# Substitutions in a minibinder against a GAF domain-containing protein

The target is a GAF domain-containing protein.

Target sequence: MFEVENYSGNSEKDYELLLKQLQALIEDENDSTANLANASSLLNEFLKEVNWVGFYLYKEEQLILGPFQGKPACVRIPYGKGVCGTAIADGTVQRVEDVHQFPGHIACDAASQSEIVVPLYKDGEIFGVLDIDAPVKGRFSEVDEKYLKQFCDILIQYV

Starting binder sequence: SPRSPRQQAADERTARAVVERALRRLHEKGGSPLNALVIAKEELKARGVPSRLGRRFWQEILAAQ

Here is the predicted structure of the unmutated complex.
């Protein structure tokens, strides 16, 4: 008999439930925009102390604003610029403890103090990034990084 | 091989019942409708019923509310 469990506060167990929720929500939907929109909404409800959760999509040799939750944001981010542009240029997760110490940070929202960006690749090609901002420094841990990468690994199968 | 019309109808009845039960349990516990979808799809997979029917009836039932 399965029990419905509520989140306990961003623990590894909560993240494991989040991954199941994502899979269940997106696996039978073919529209990439819908899946990205639902993924951003799901993450925004899951993560405490975040002020922006969303995607930038790689096209026209730059990152262009995709579905998100939060205040209006920068529409275009050049390749290699800011945290998001660095993530796709380097091909690595960017987990930034203090955005004001990140050279070339693009401040779309003055409230943001820390940030994590997970680059997304589909079939070996740059697809975009998952970008999450928080209004406190040091919000994102190694546990967050581990599970957000897994979240993206699931998501990319359905976009 | 494709399921017969009778098997498809039985699968649909099962999927609707499973989803309705999961949503009732969720309502009683104050949980998220998305948790009901997770539970329902896990049960449908265990029964050999196509789990996409879970997503379909979950959407239909919520939209009717």
């Amino acid at each position: 008999m399965f029990e419905v469990e509520n989140y306990s506060g961003n623990s590894e167990k909560d993240y494991e439930l989040l991954l199941k929720q994502l899979q269940a929500l997106i696996e039978d939907e073919n529209d990439s925009t819908a899946n990205l929109a639902n993924a951003s909404s799901l993450l925004n409800e899951f993560l405490k102390e975040v002020n922006w959760v969303g995607f930038y999509l790689y096209k026209e040799e730059q990152l262009i604003l995709g579905p998100f939750q939060g205040k209006p944001a920068c529409v275009r981010i050049p390749y290699g610029k800011g945290v998001c542009g660095t993530a796709i240029a380097d091909g690595t997760v960017q987990r930034v403890e203090d955005v004001h110490q990140f050279p070339g940070h693009i401040a779309c929202d003055a409230a943001s103090q820390s940030e994590i960006v997970v680059p997304l690749y589909k079939d070996g090609e740059i697809f975009g990034v998952l970008d999450i901002d928080a209004p406190v420094k040091g919000r994102f841990s190694e546990v967050d990084e581990k599970y957000l990468k897994q979240f993206c690994d699931i998501l990319i199968q359905y976009v | 091989s494709p399921r017969s019309p009778r098997q498809q109808a039985a699968d649909e009845r099962t999927a609707r019942a499973v989803v309705e039960r999961a949503l009732r349990r969720l309502h009683e516990k104050g949980g998220s409708p998305l948790n009901a979808l997770v539970i329902a799809k896990e049960e449908l997979k265990a029964r050999g019923v196509p789990s996409r029917l879970g997503r379909r009836f979950w959407q239909e039932i919520l939209a009717a509310q």

All structures and binding effects described here are computed, not measured.

## Candidate 1: S32→M/V38→I

In the starting binder, loop residue S32 has no lasting target contact, while V38 in helix 2 rests against target K20 and Q21. With S32→M/V38→I, predicted binding improves.

I38 keeps the same partners, and M32 forms a backbone-to-backbone hydrogen bond with target E5 and lies against N6 and Y7. Both larger side chains may bury more surface, though their effects are not separated. This candidate becomes the template for further substitutions.

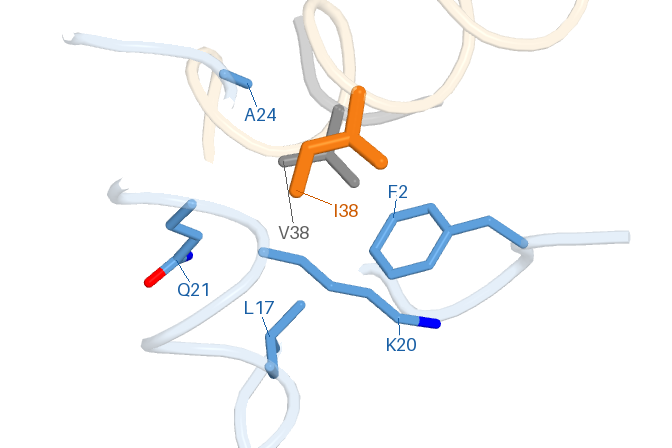
V38→I, with the old side chain gray, the new one orange, and target F2, L17, K20, Q21 and A24 blue. Here and below, any dashes link polar atoms that lie close in one sampled model; the description keeps to bonds found in a majority of the models.

## Candidate 2: N35→Q

Binder N35, in helix 2, hydrogen-bonds to target Q21 and the backbone of V4 and E5, and touches L17. The predicted effect of N35→Q is to weaken binding greatly.

No reliable bound arrangement emerges. Glutamine retains the amide but adds a methylene, probably pushing that group out of register with its partners.

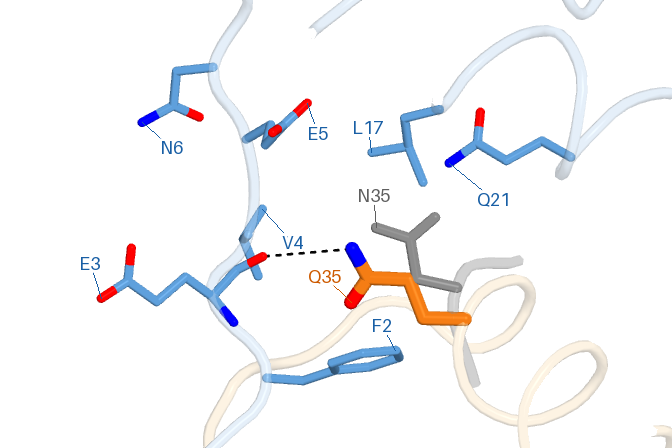
N35→Q beside target V4, E5, L17 and Q21.

## Candidate 3: L34→F/L37→M

On helix 2, binder L34 meets target Q21, L25 and L42, and binder L37 meets target A24. L34→F/L37→M is expected to make the design bind far worse.

The binder's placement becomes uncertain. This largely nonpolar patch may not accommodate a rigid ring or a longer, flexible chain.

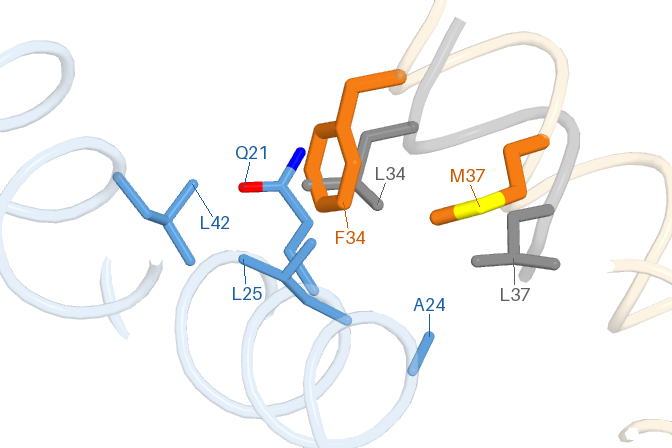
L34→F/L37→M near target Q21, A24, L25 and L42.

## Candidate 4: I38→Q

Binder I38 lies against target K20 and Q21. Relative to the template, I38→Q sharply weakens the modelled association.

The complex cannot be modelled with confidence. Although lysine and glutamine have polar tips, their stems are hydrocarbon and probably prefer a nonpolar neighbor.

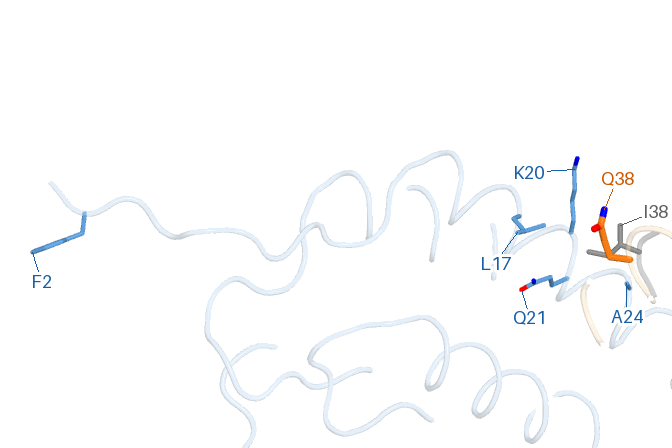
I38→Q facing target K20 and Q21.

## Candidate 5: L26→I/N35→F

Binder L26, in helix 1, touches target E5, whose backbone also hydrogen-bonds to binder N35. With L26→I/N35→F, predicted binding worsens greatly.

No dependable binding geometry results. Phenylalanine cannot replace the amide's hydrogen bonds, a likely cause, although L26→I may contribute.

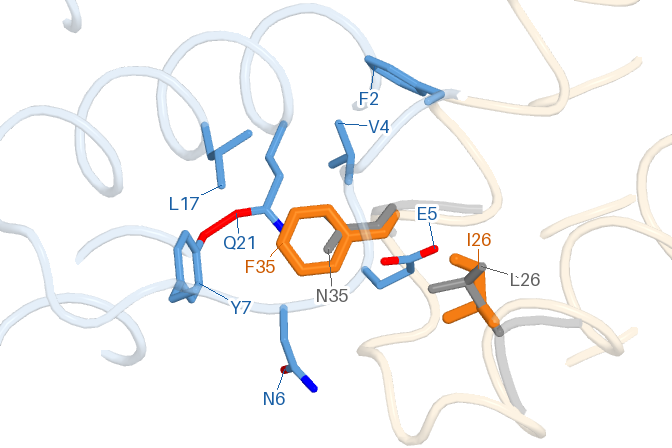
L26→I/N35→F near target V4, E5, L17 and Q21.

## Candidate 6: R55→L

In helix 3, binder R55 hydrogen-bonds to the backbone of target L25 and leans on D28. What R55→L does to predicted binding is strengthen it.

L55 gives up that hydrogen bond but still touches target D28, which gains a hydrogen bond from binder S51. The shorter leucine may let helix 3 settle more favorably. This candidate becomes the template.

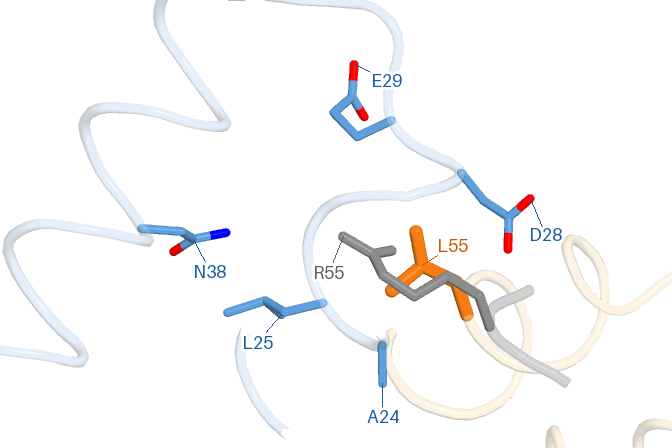
R55→L beside target L25 and D28.

## Candidate 7: L37→I/K41→Y

Binder L37 and K41, both in helix 2, touch target A24. The lysine also hydrogen-bonds to that residue's backbone and forms salt bridges with target E27 and D28. L37→I/K41→Y is predicted to make the design bind much worse.

The new contacts cannot be assigned reliably. Losing a positive charge beside two carboxylates is a plausible cause, though isoleucine's branching could also matter.

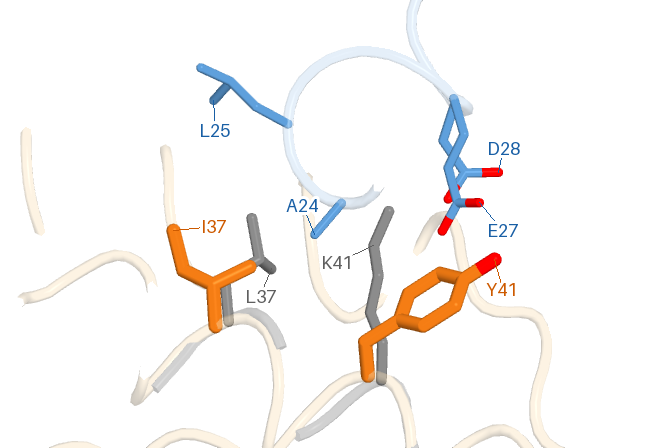
L37→I/K41→Y, overlaid on the template's pose, with target A24, L25, E27 and D28.

## Candidate 8: I39→V/K41→R

Binder I39, in helix 2, has no persistent partner in this template, while K41 engages target A24, E27 and D28. Compared with the template, I39→V/K41→R weakens the computed association.

V39 reaches target V4. R41 preserves the salt bridges but loses the hydrogen bond to target A24, and binder L26 and K29 release target E5. Charge alone may therefore be insufficient at position 41, although neither substitution is tested separately.

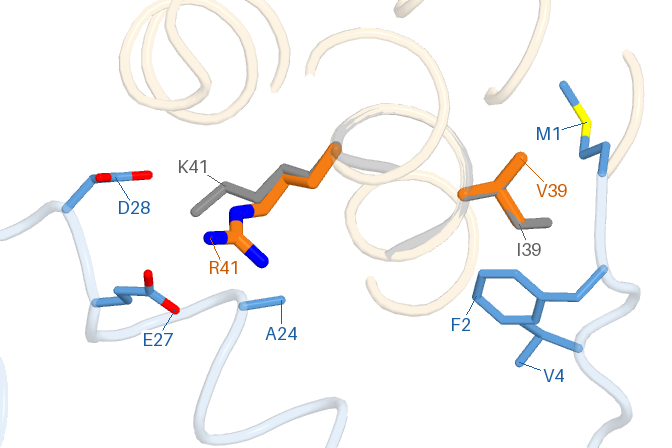
I39→V/K41→R near target V4, A24, E27 and D28.

## Candidate 9: L26→H/M32→S

Binder L26 touches target E5, and binder M32 runs along target E5, N6 and Y7. With L26→H/M32→S, predicted binding roughly holds, and the template is retained.

H26 finds no steady partner, S32 only grazes target Q21, and the loop loses its backbone hydrogen bonds to target E5 and N6. These contacts appear dispensable, hinting that I38 matters more than M32 in candidate 1.

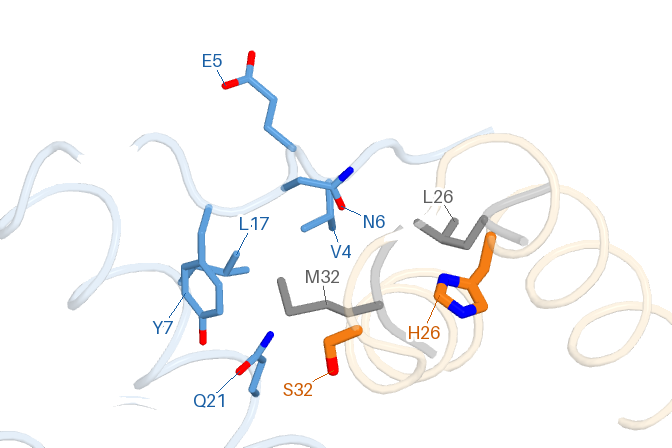
L26→H/M32→S beside target E5, N6, Y7 and Q21.

## Candidate 10: L34→I/K45→R

In helix 2, binder L34 contacts target Q21, L25 and L42, while binder K45 forms a salt bridge with target E27. The computed effect of L34→I/K45→R is to strengthen binding.

I34 keeps target Q21 and L25 but leaves L42, and binder R45 maintains the salt bridge. Binder L37 now also reaches target L25, suggesting a snugger fit, though either substitution could be responsible. Both are carried into the new template.

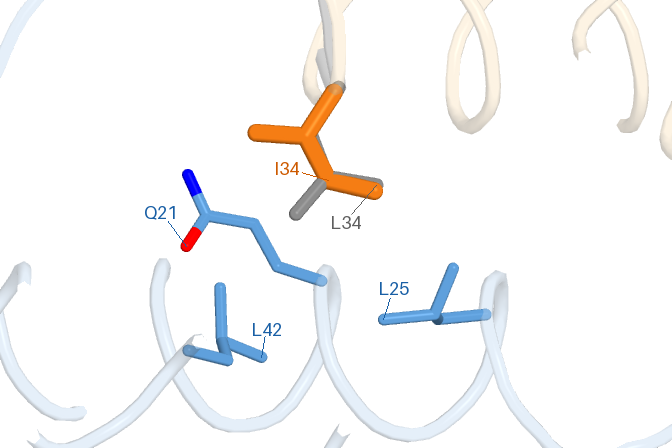
L34→I with target Q21, L25 and L42.

## Candidate 11: S51→N

Binder S51, in helix 3, hydrogen-bonds to target D28. S51→N is expected to make the design bind less well.

N51 scarcely reaches target D28, and binder R45 loses its salt bridge with target E27. A small hydroxyl probably suits this spacing better than a bulkier amide.

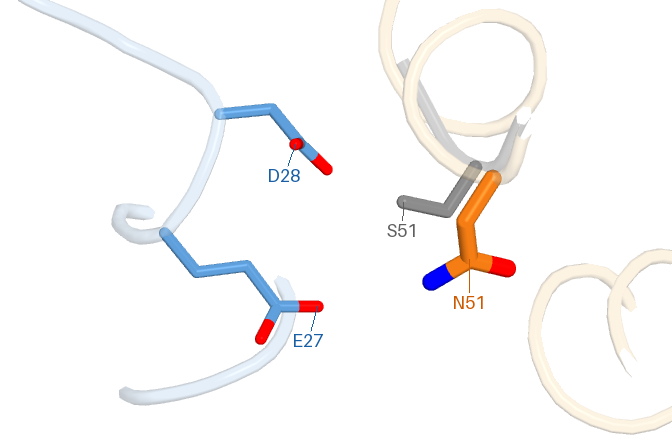
S51→N beside target E27 and D28.

## Candidate 12: R25→L/L26→V

In the binder's helix 1, R25 has no stable contact and L26 touches target E5. Relative to the template, R25→L/L26→V leaves the predicted association about the same, and the pair is not kept.

The new leucine brushes target V4, and V26 packs against it. Binder K29 shifts from target E5 to V4, while binder M32 loses its backbone bond to E5. New nonpolar contact may offset these losses.

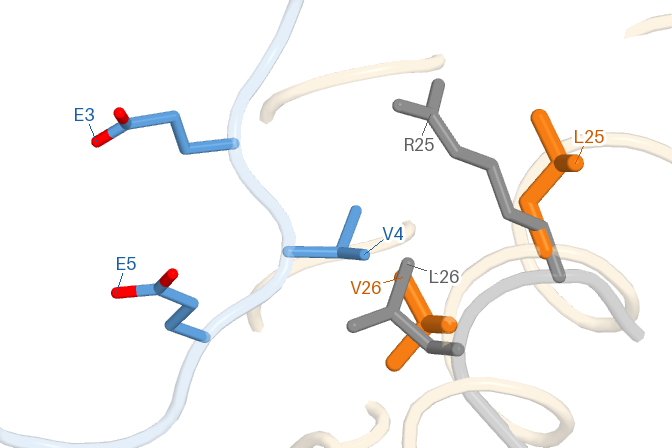
R25→L/L26→V near target E3, V4 and E5.

## Candidate 13: R25→V/L55→F

Binder R25 lacks a steady partner, while L55 rests on target D28. With R25→V/L55→F, modelled binding worsens.

V25 meets target F2 and V4, other helix 1 residues join it on F2, and F55 still touches target D28. The contacts lost at target E5 match those lost harmlessly in candidate 12, so contacts alone do not explain the decline.

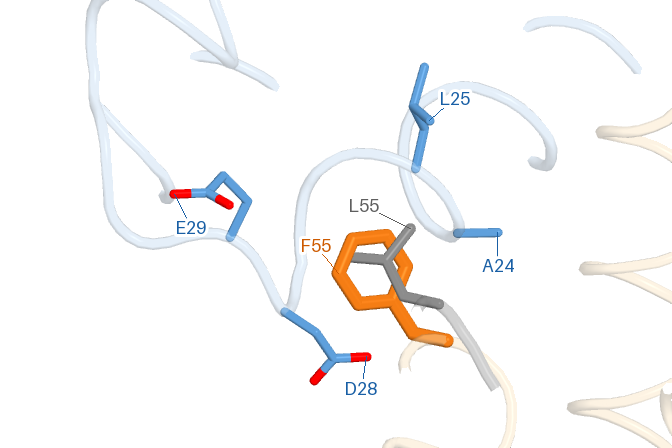
L55→F near target A24, L25, D28 and E29.

## Candidate 14: N35→Q/S51→T

Binder N35 hydrogen-bonds to target V4, E5 and Q21, and binder S51 to target D28. What N35→Q/S51→T does to predicted binding is weaken it severely.

T51 preserves its hydrogen bond, whereas Q35 merely skims target L17 and Q21. Since N35→Q alone is very costly in candidate 2, it probably accounts for this loss too.

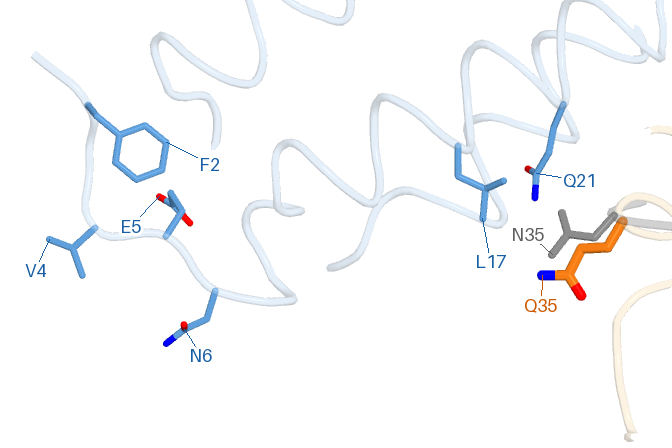
N35→Q among target V4, E5, L17 and Q21.

## Candidate 15: G30→N/I38→Y

The backbone of binder loop residue G30 hydrogen-bonds to target N6, and binder I38 contacts target K20 and Q21. G30→N/I38→Y is predicted to make the design bind far worse.

N30 keeps the backbone bond, but Y38 retains only target K20. A large ring with a polar tip may fit poorly here, and replacing glycine could also strain the loop.

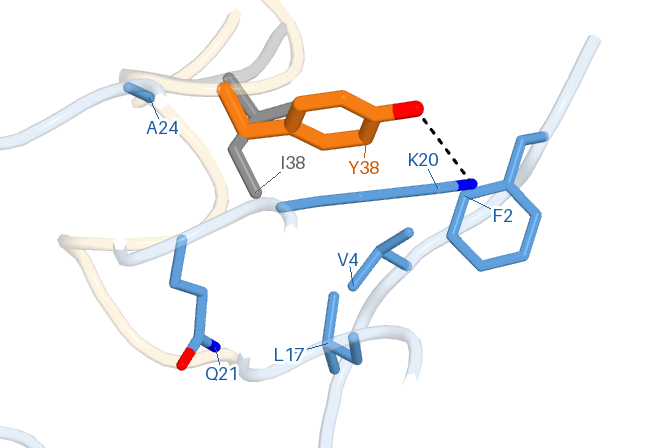
I38→Y near target L17, K20 and Q21.

## Candidate 16: I34→N/N35→Y

Binder I34 sits against target Q21 and L25, next to the hydrogen bonds made by binder N35. Against the template, I34→N/N35→Y greatly weakens the computed association.

No trustworthy complex is obtained. The pair probably fails by putting an amide on a nonpolar patch and a bulky ring where a small amide fits.

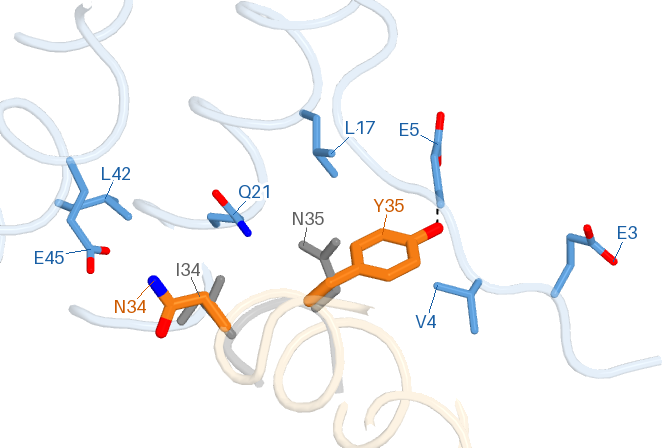
I34→N/N35→Y near target V4, E5, Q21 and L42.

## Candidate 17: I38→F

Binder I38 packs against target K20 and Q21. With I38→F, predicted binding worsens, and the template stands.

F38 keeps both partners and adds target L17, so lost contacts are not the explanation. Shape may matter as well as hydrophobicity, with a flat ring fitting less comfortably than isoleucine.

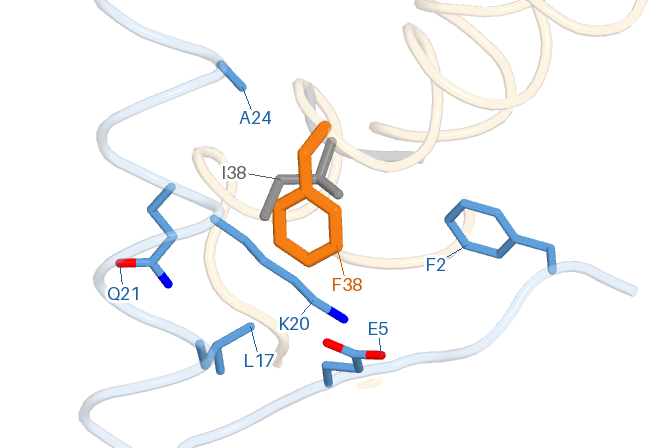
I38→F beside target L17, K20 and Q21.

## What the predictions favor

The best design is candidate 10, which carries S32→M/L34→I/V38→I/K45→R/R55→L and is predicted to bind far better than the start, with a confidently modelled interface.

Final binder sequence: SPRSPRQQAADERTARAVVERALRRLHEKGGMPINALIIAKEELRARGVPSRLGLRFWQEILAAQ

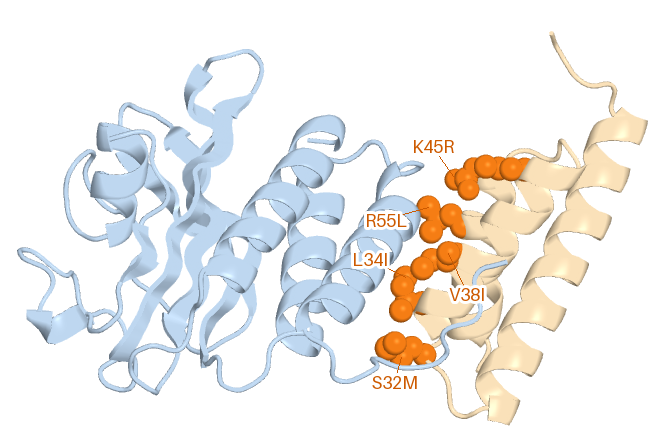
The final complex, with the target pale blue, the binder pale orange, and side chains that differ from the start as orange spheres.

Binder helix 2 carries the core of the interface. The predictions favor asparagine at 35 to hydrogen-bond with target Q21 and the backbone of V4 and E5. Around it, they favor aliphatic side chains, I34, L37 and I38, against target K20, Q21, A24 and L25.

The acidic target residues E27 and D28 are best matched by binder K41, a positive charge at 45, a small hydroxyl at 51 and leucine at 55. Binder positions 25, 26 and 32 appear more tolerant.

The predictions argue most clearly against enlarging residue 35 or placing a polar or aromatic side chain at 38. Aromatic rings at 34, 41 and 55 also appear unfavorable, although each is seen only alongside another substitution.